Researcher: A tryptophan on an exposed strand marks this site on the target, a TIR domain-containing protein from Ktedonobacterales.

The target sequence is: MAESPLDVFISYSHKDKVLRDGLSTALSNLQRQNIIHTWYDGDLVPGSEWQKILMHKLTTAHIILLLISADFIASDFCYSKEMGIALERHHKGEACVIPILLRPCDWKGAPFSELQIIPENNKAITKWADRDEAFTEVTNGIRKSIAEFKSRQSRS

The starting minibinder, 68 residues long, is: MSAEEFLKKQGFEEIPLEDPDDSAYKKQMGENEIEIVKKGNIWELDANGDKKGTLREEMVEEIIKLLQ

Co-folded model of the target and the binder:
């Protein structure tokens, strides 16, 4: 029996577009298998038509990926009420928020800092000798979170 | 109505692709150049040459309405 795909919302800084594209490529297998649908939002612009889509995705996504870098932490989104909505949904079990450490940075005290960050051991993707290996660890973590989320939905 | 029919009614220009099951739809919506590509059963949306994501067919109409 085929299962419905999960909606994945990816928030990132536009200055990380190259790394975002690398993640998008790494997720392509999950997309081709109809396991996920992805949506990327690189900047929060108040009053724009894209703000309405951002709110729609934040309130409906099953998986919310935060691509962490110094630029992401400096963004208006990082300390926004929109981030608070995502974290509240996570704590209620409605969504799974996953911070992904793209580049080394000081993220202590950020709103998401209580969550477990991938890759493990705070090793940012850019510090791996093999970038493909780094993204493979990330996609493995995402697959695990997908499986756990679907397991929770089945018991509900 | 299908997503194809909706996009055509909204004034998107259809651009057939090499694979007859695929197609692209383009429209300038205000400051945004929107491109939606159907590849098999997967719908992709780009804005101004930047990837935004994939959509279920039933979400195409809703997303386009939010951009209006």
């Amino acid at each position: 029996m085929a299962e419905s795909p999960l909606d994945v919302f990816i928030s990132y800084s536009h200055k990380d577009k190259v790394l975002r594209d690398g993640l998008s490529t790494a997720l392509s297998n999950l997309q081709r298998q109809n396991i996920i649908h992805t949506w990327y939002d690189g900047d929060l612009v108040p009053g724009s038509e894209w703000q309405k889509i951002l709110m729609h995705k934040l309130t409906t996504a099953h998986i919310i990926l935060l691509l962490i870098s110094a630029d992401f932490i400096a963004s208006d989104f990082c300390y926004s009420k929109e981030m608070g909505i995502a974290l509240e949904r996570h704590h209620k079990g409605e969504a799974c928020v996953i911070p992904i450490l793209l580049r080394p940075c000081d993220w202590k005290g950020a709103p998401f800092s209580e969550l477990q960050i991938i890759p493990e051991n705070n090793k940012a993707i850019t510090k791996w000798a093999d970038r493909d290996e780094a993204f493979t660890e990330v996609t493995n973590g995402i697959r695990k979170s997908i499986a756990e989320f679907k397991s929770r939905q089945s018991r509900s | 109505m299908s997503a194809e029919e909706f996009l055509k009614k909204q004034g998107f220009e259809e651009i057939p692709l090499e694979d007859p099951d695929d197609s692209a739809y383009k429209k300038q919506m205000g400051e945004n150049e929107i491109e939606i590509v159907k590849k098999g059963n997967i719908w992709e949306l780009d804005a101004n040459g930047d990837k935004k994501g994939t959509l279920r067919e039933e979400m195409v109409e809703e997303i386009i309405k939010l951009l209006q």

How do they meet?

Modeller: That tryptophan is the target's W39. Binder strand 5 pairs with the backbone on either side of it, while binder helix 2 lies against the target helix bearing W50, I53 and H56. These structures and all the binding effects, however believable, are computed rather than measured. Each variant is compared with the parent, the best design so far.

Researcher: Binder K52 lies against target W39 and W50 and pairs its backbone with Y40. Tighter or looser binding after K52I?

Modeller: Far looser, by prediction, and no reliable pose emerges. Isoleucine may be a poor substitute for lysine's flexible stem and charged tip, which both suit aromatic rings.

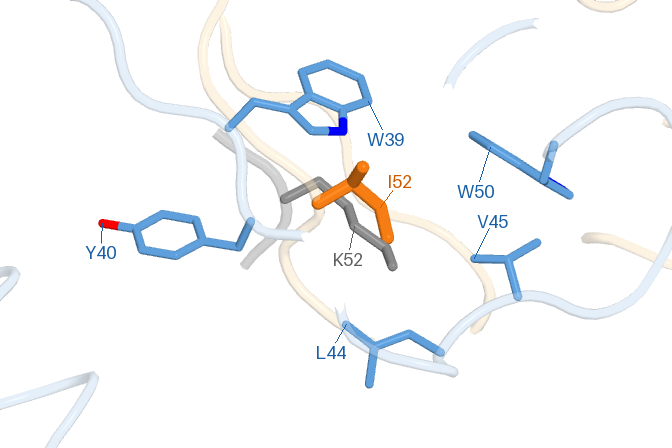
K52I near target W39, Y40 and W50, with the old side chain gray, the new one orange and target residues blue. In every panel, a dashed line is a polar contact in that particular model; the discussion ignores those that don't recur across predictions.

Researcher: Binder T54, on strand 5, hydrogen-bonds to target H37 and the T38 backbone. Does the T54E variant hold on as well?

Modeller: About as well, in the model, so the parent stays. Glutamate hydrogen-bonds to target Q31 and rests against H37. The backbone pairing with T38 survives, which probably matters more.

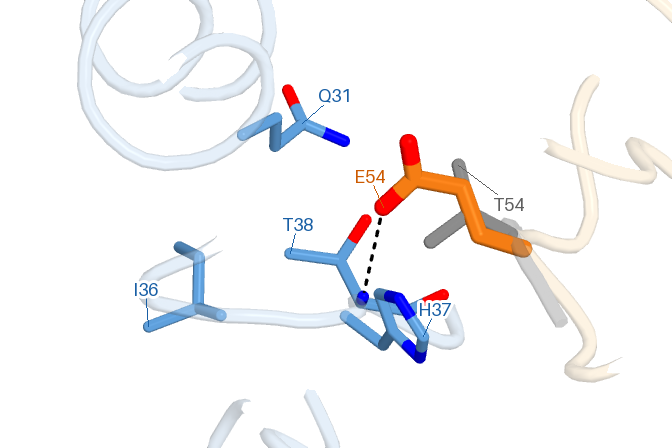
T54E beside target Q31, H37 and T38.

Researcher: Binder L45, on strand 4, touches target W39, and loop residue R56 meets target H37 and forms a salt bridge with D7. What happens to affinity with L45M/R56S?

Modeller: Predicted affinity rises, and both swaps carry forward. Methionine reaches target W39 and W50, while serine gives up the salt bridge and only grazes H37. A flexible nonpolar chain may fit the tryptophans better, but neither swap is tested alone.

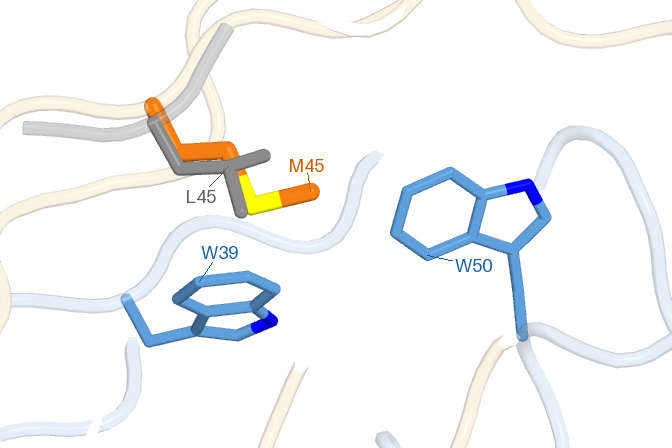
L45M beside target W39 and W50.

Researcher: Binder T54 still bonds to the target's T38 backbone, and L66, on helix 2, touches target I53 and H56. Tighter or looser after T54E/L66M?

Modeller: Tighter, as computed, making this the parent. Glutamate contacts target Q31 and hydrogen-bonds to T38, and methionine extends to the target's K52. T54E alone is neutral in the starting design, which hints at methionine's reach, though the background now differs.

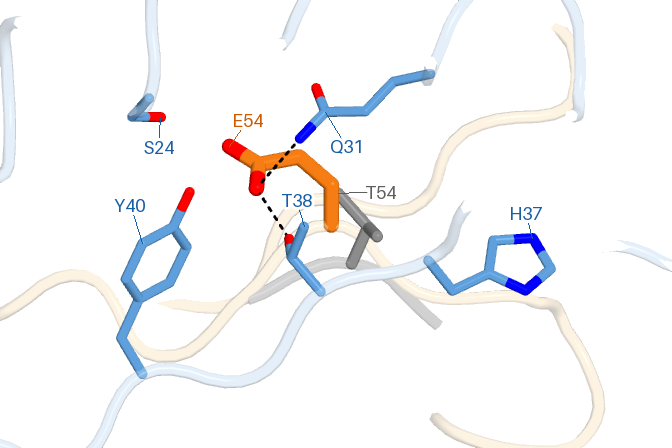
T54E among target S24, Q31, T38 and Y40.

Researcher: Binder I63, also on helix 2, sits against target W39, I53 and K57. Does I63W keep the same hold?

Modeller: Much the same, by prediction, and it isn't kept. The new ring meets target W39 and W50 but leaves I53 and K57, so gains and losses may cancel.

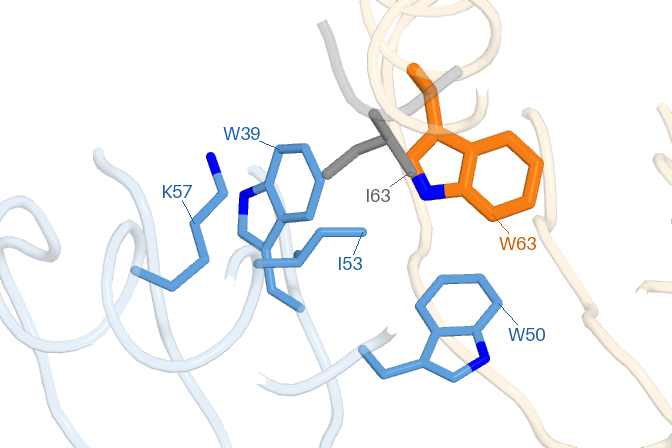
I63W among target W39, W50, I53 and K57.

Researcher: Binder E54 engages target Q31 and T38, while L67, near the end of helix 2, covers target E49, W50 and I53. What does E54D/L67Y do to affinity?

Modeller: Computed affinity falls steeply. Aspartate keeps the backbone pairing and bonds to target Q31, but tyrosine touches only W50, and binder N32 loses its hydrogen bonds to target E49 and W50. The ring may fit poorly, though the shorter acid could contribute.

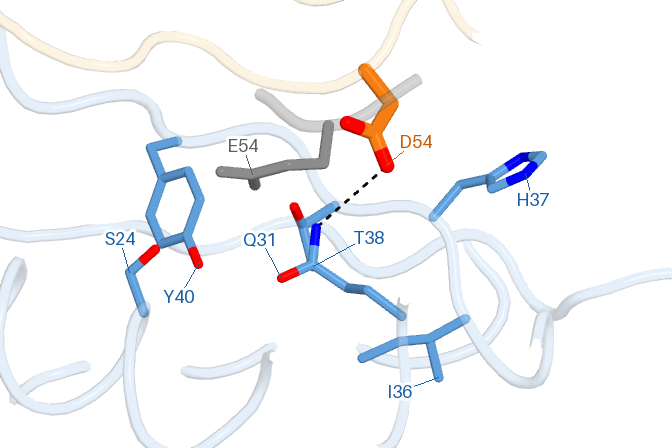
E54D near target Q31, T38 and Y40.

Researcher: Tighter or looser with L67S alone, replacing that leucine against target E49, W50 and I53?

Modeller: Much looser, the model says, with no dependable placement. Serine is presumably too small and polar to cover that largely hydrophobic patch.

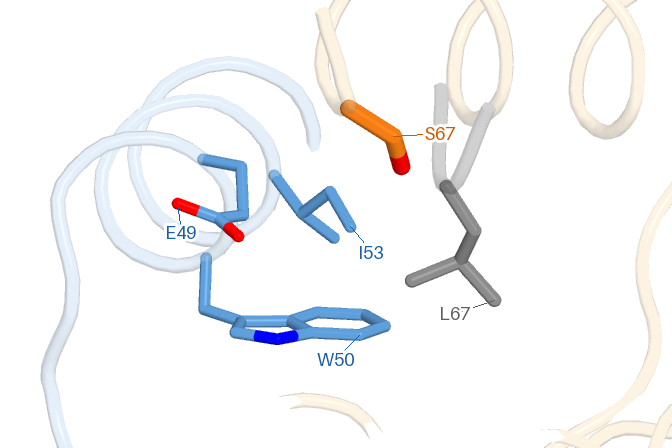
L67S beside target E49, W50 and I53.

Researcher: Binder N32, on strand 3, hydrogen-bonds to target E49 and W50, as E62 on helix 2 does to target H56. Does N32T/E62D hold on as well?

Modeller: No, it is predicted to hold less well. Threonine merely brushes target W50, and aspartate finds no lasting partner. Both may be too short for the original bonds, and their effects can't be separated.

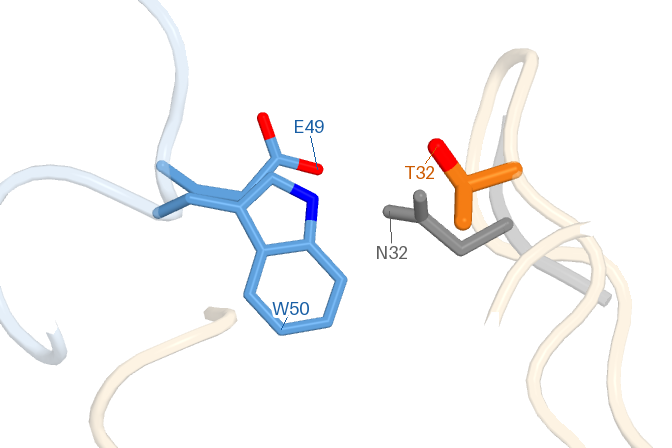
N32T beside target E49 and W50.

Researcher: On strand 5, binder D50 skims target Y12 and R20, and binder L55 leans on target W39. What happens to affinity with D50N/L55Y?

Modeller: Modelled affinity falls. Asparagine makes no consistent contact, tyrosine lies against target H37 instead of W39, and helix 2 loses some contact with target I53 and H56. Either uncovering W39 or removing a charge near R20 could be responsible.

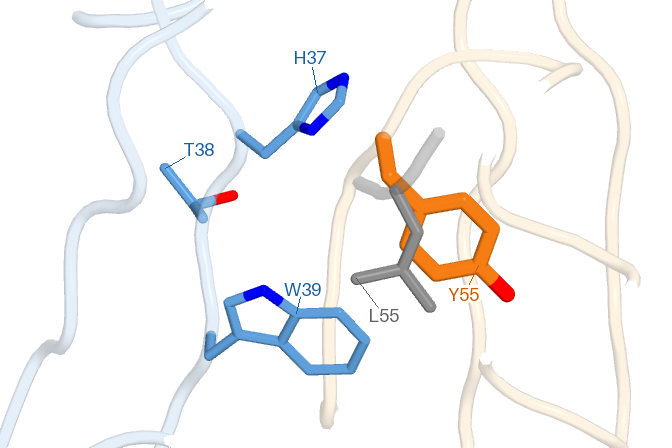
L55Y beside target H37, T38 and W39.

Researcher: Back to binder E54, against target Q31 and T38. Tighter or looser after E54H?

Modeller: Neither, really, in the prediction, so glutamate stays. Histidine hydrogen-bonds to target Q31 and preserves the T38 pairing, again suggesting that the backbone does much of the work here.

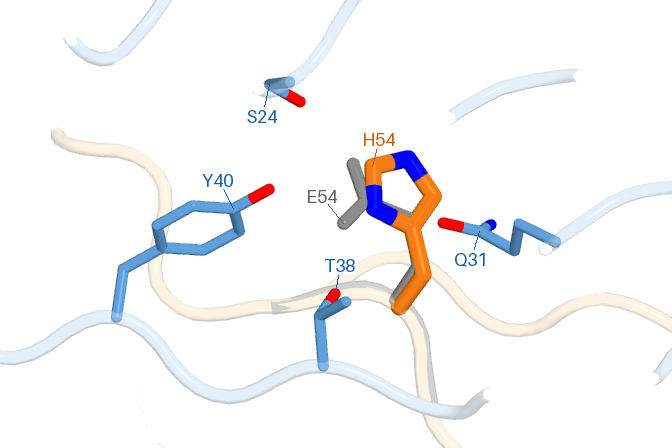
E54H among target S24, Q31, T38 and Y40.

Researcher: Does the binder hold on as well with K52V, replacing its lysine against target W39 and W50?

Modeller: No, its predicted hold is far weaker. Valine still touches both tryptophans and pairs with target Y40, so its own contacts don't explain the drop. Binder N32, however, leaves target E49 and W50 for the P46 backbone, suggesting that lysine helps organize this corner.

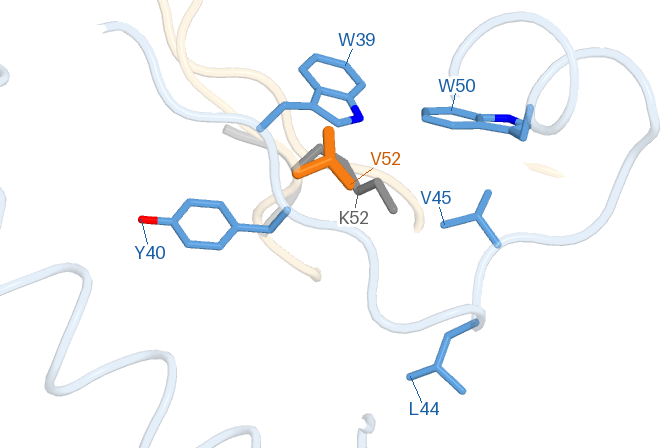
K52V near target W39, Y40 and W50.

Researcher: Binder M45 rests on target W39, and binder S56 on target H37. What happens to affinity when M45D/S56Y is introduced?

Modeller: Predicted affinity falls sharply, and the binder has no trustworthy position on the target. Burying an acid against W39 is probably costly, though tyrosine could also crowd the loop.

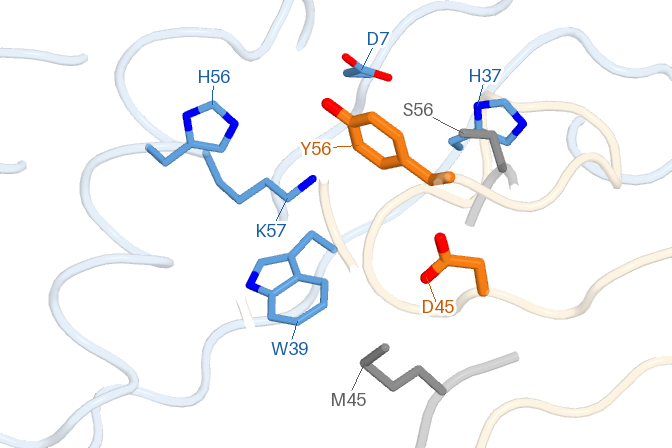
M45D/S56Y laid onto the parent's pose, near target D7, H37 and W39.

Researcher: K52R/M66Y changes the binder lysine against target W39 and W50, plus the methionine lying on target K52, I53 and H56. Tighter or looser?

Modeller: Looser, as modelled. Both new residues keep the old partners, and arginine adds a salt bridge to target D41, but helix 2 loses packing elsewhere against target H56 and K57. Extra bulk at either position may disturb the fit.

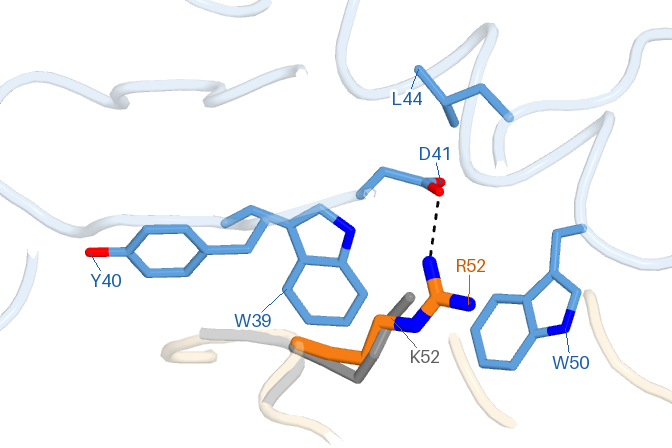
K52R near target W39, D41 and W50.

Researcher: Binder I42, on strand 4, touches target Q31. Does I42N/K52M, which also replaces the lysine on the tryptophans, hold on as well?

Modeller: No, the computed hold is much weaker. Asparagine has no stable partner, while methionine keeps lysine's contacts. Binder N32 again trades its bonds to target E49 and W50 for one to the P46 backbone. That echo of K52V suggests the missing charge matters, though I42N may share the blame.

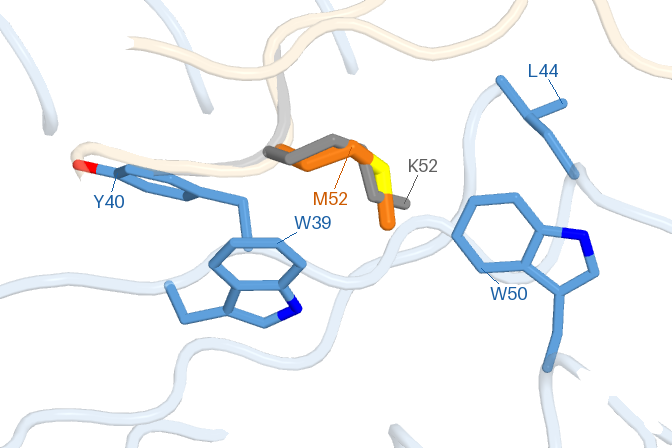
K52M near target W39, Y40 and W50.

Researcher: Binder M59, on helix 2, lies against target H37. What happens to affinity with M59Q?

Modeller: It is expected to rise, and this variant becomes the parent. Glutamine stays against target H37 and adds hydrogen bonds to both H37 and D7. An amide of similar length likely suits this polar edge better than methionine does.

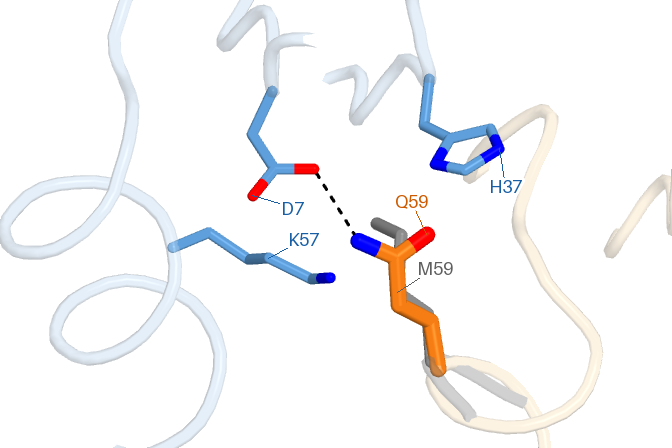
M59Q beside target D7, H37 and K57.

Researcher: Binder E54 now hydrogen-bonds to target S24, Q31, T38 and Y40, and binder E62 to target H56. Tighter or looser after E54V/E62M?

Modeller: Neither, by prediction, so the parent stands. Valine keeps the T38 pairing and touches target Q31, and methionine rests on H56. The lost side-chain hydrogen bonds may be worth little, or may be offset by a salt bridge that forms between binder D50 and target R20.

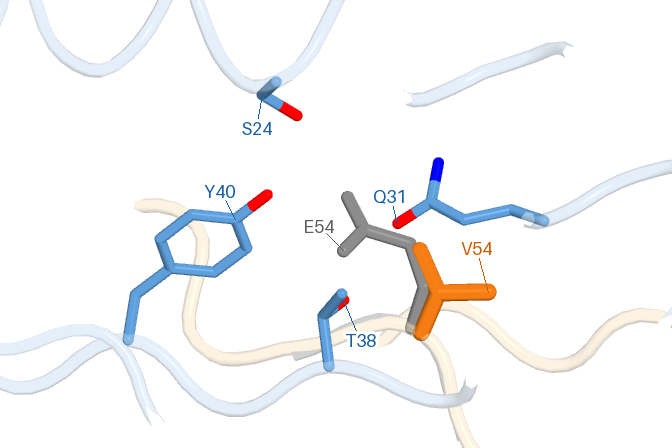
E54V among target S24, Q31, T38 and Y40.

Researcher: Binder G53, on strand 5, lightly contacts target T38, W39 and Y40, and binder S56 grazes target H37. Does G53R/S56T hold on as well?

Modeller: No, far less well in the model, which settles on no convincing pose. Arginine probably lacks room where glycine lets the strands approach, although threonine's share is unknown.

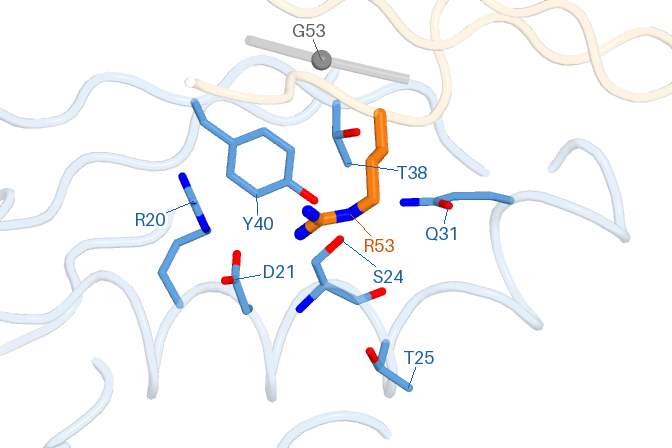
G53R laid onto the parent's pose, near target S24, T38 and Y40.

Researcher: Which design is best overall?

Modeller: The one carrying L45M/T54E/R56S/M59Q/L66M. It is predicted to bind far better than the start, with a confidently modelled interface.

Its sequence is: MSAEEFLKKQGFEEIPLEDPDDSAYKKQMGENEIEIVKKGNIWEMDANGDKKGELSEEQVEEIIKMLQ

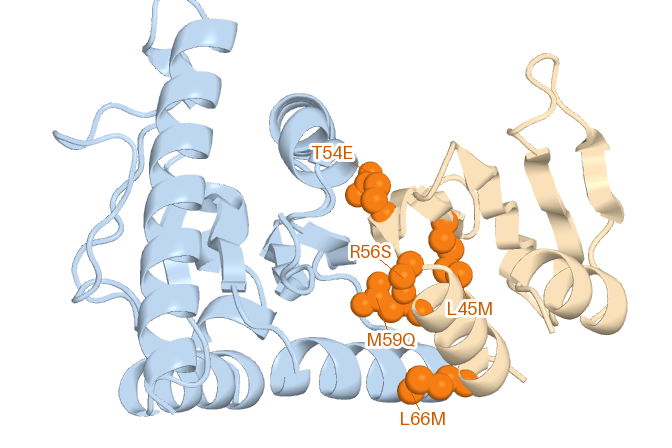
The final complex, with the target pale blue, the binder pale orange and side chains that differ from the start as orange spheres.

Researcher: So what does this target want from a binder?

Modeller: The predictions favor a strand paired with target T38 and Y40, and nonpolar cover over W39, W50 and I53, supplied by binder M45, L55, I63, M66 and L67. They favor lysine at binder position 52, against both tryptophans. Around that core, they prefer amides that reach their partners: binder N32 for target E49 and W50, and binder Q59 for target D7 and H37. Binder position 54 accepts several side chains, and 63 tolerates tryptophan.

The clearest things to avoid are branched nonpolar residues at binder position 52 and serine at 67. With less certainty, since these swaps come in pairs, the predictions also disfavor an acid at 45, bulk at 53, shorter side chains at 32 and 62, and tyrosine at 55, 66 or 67.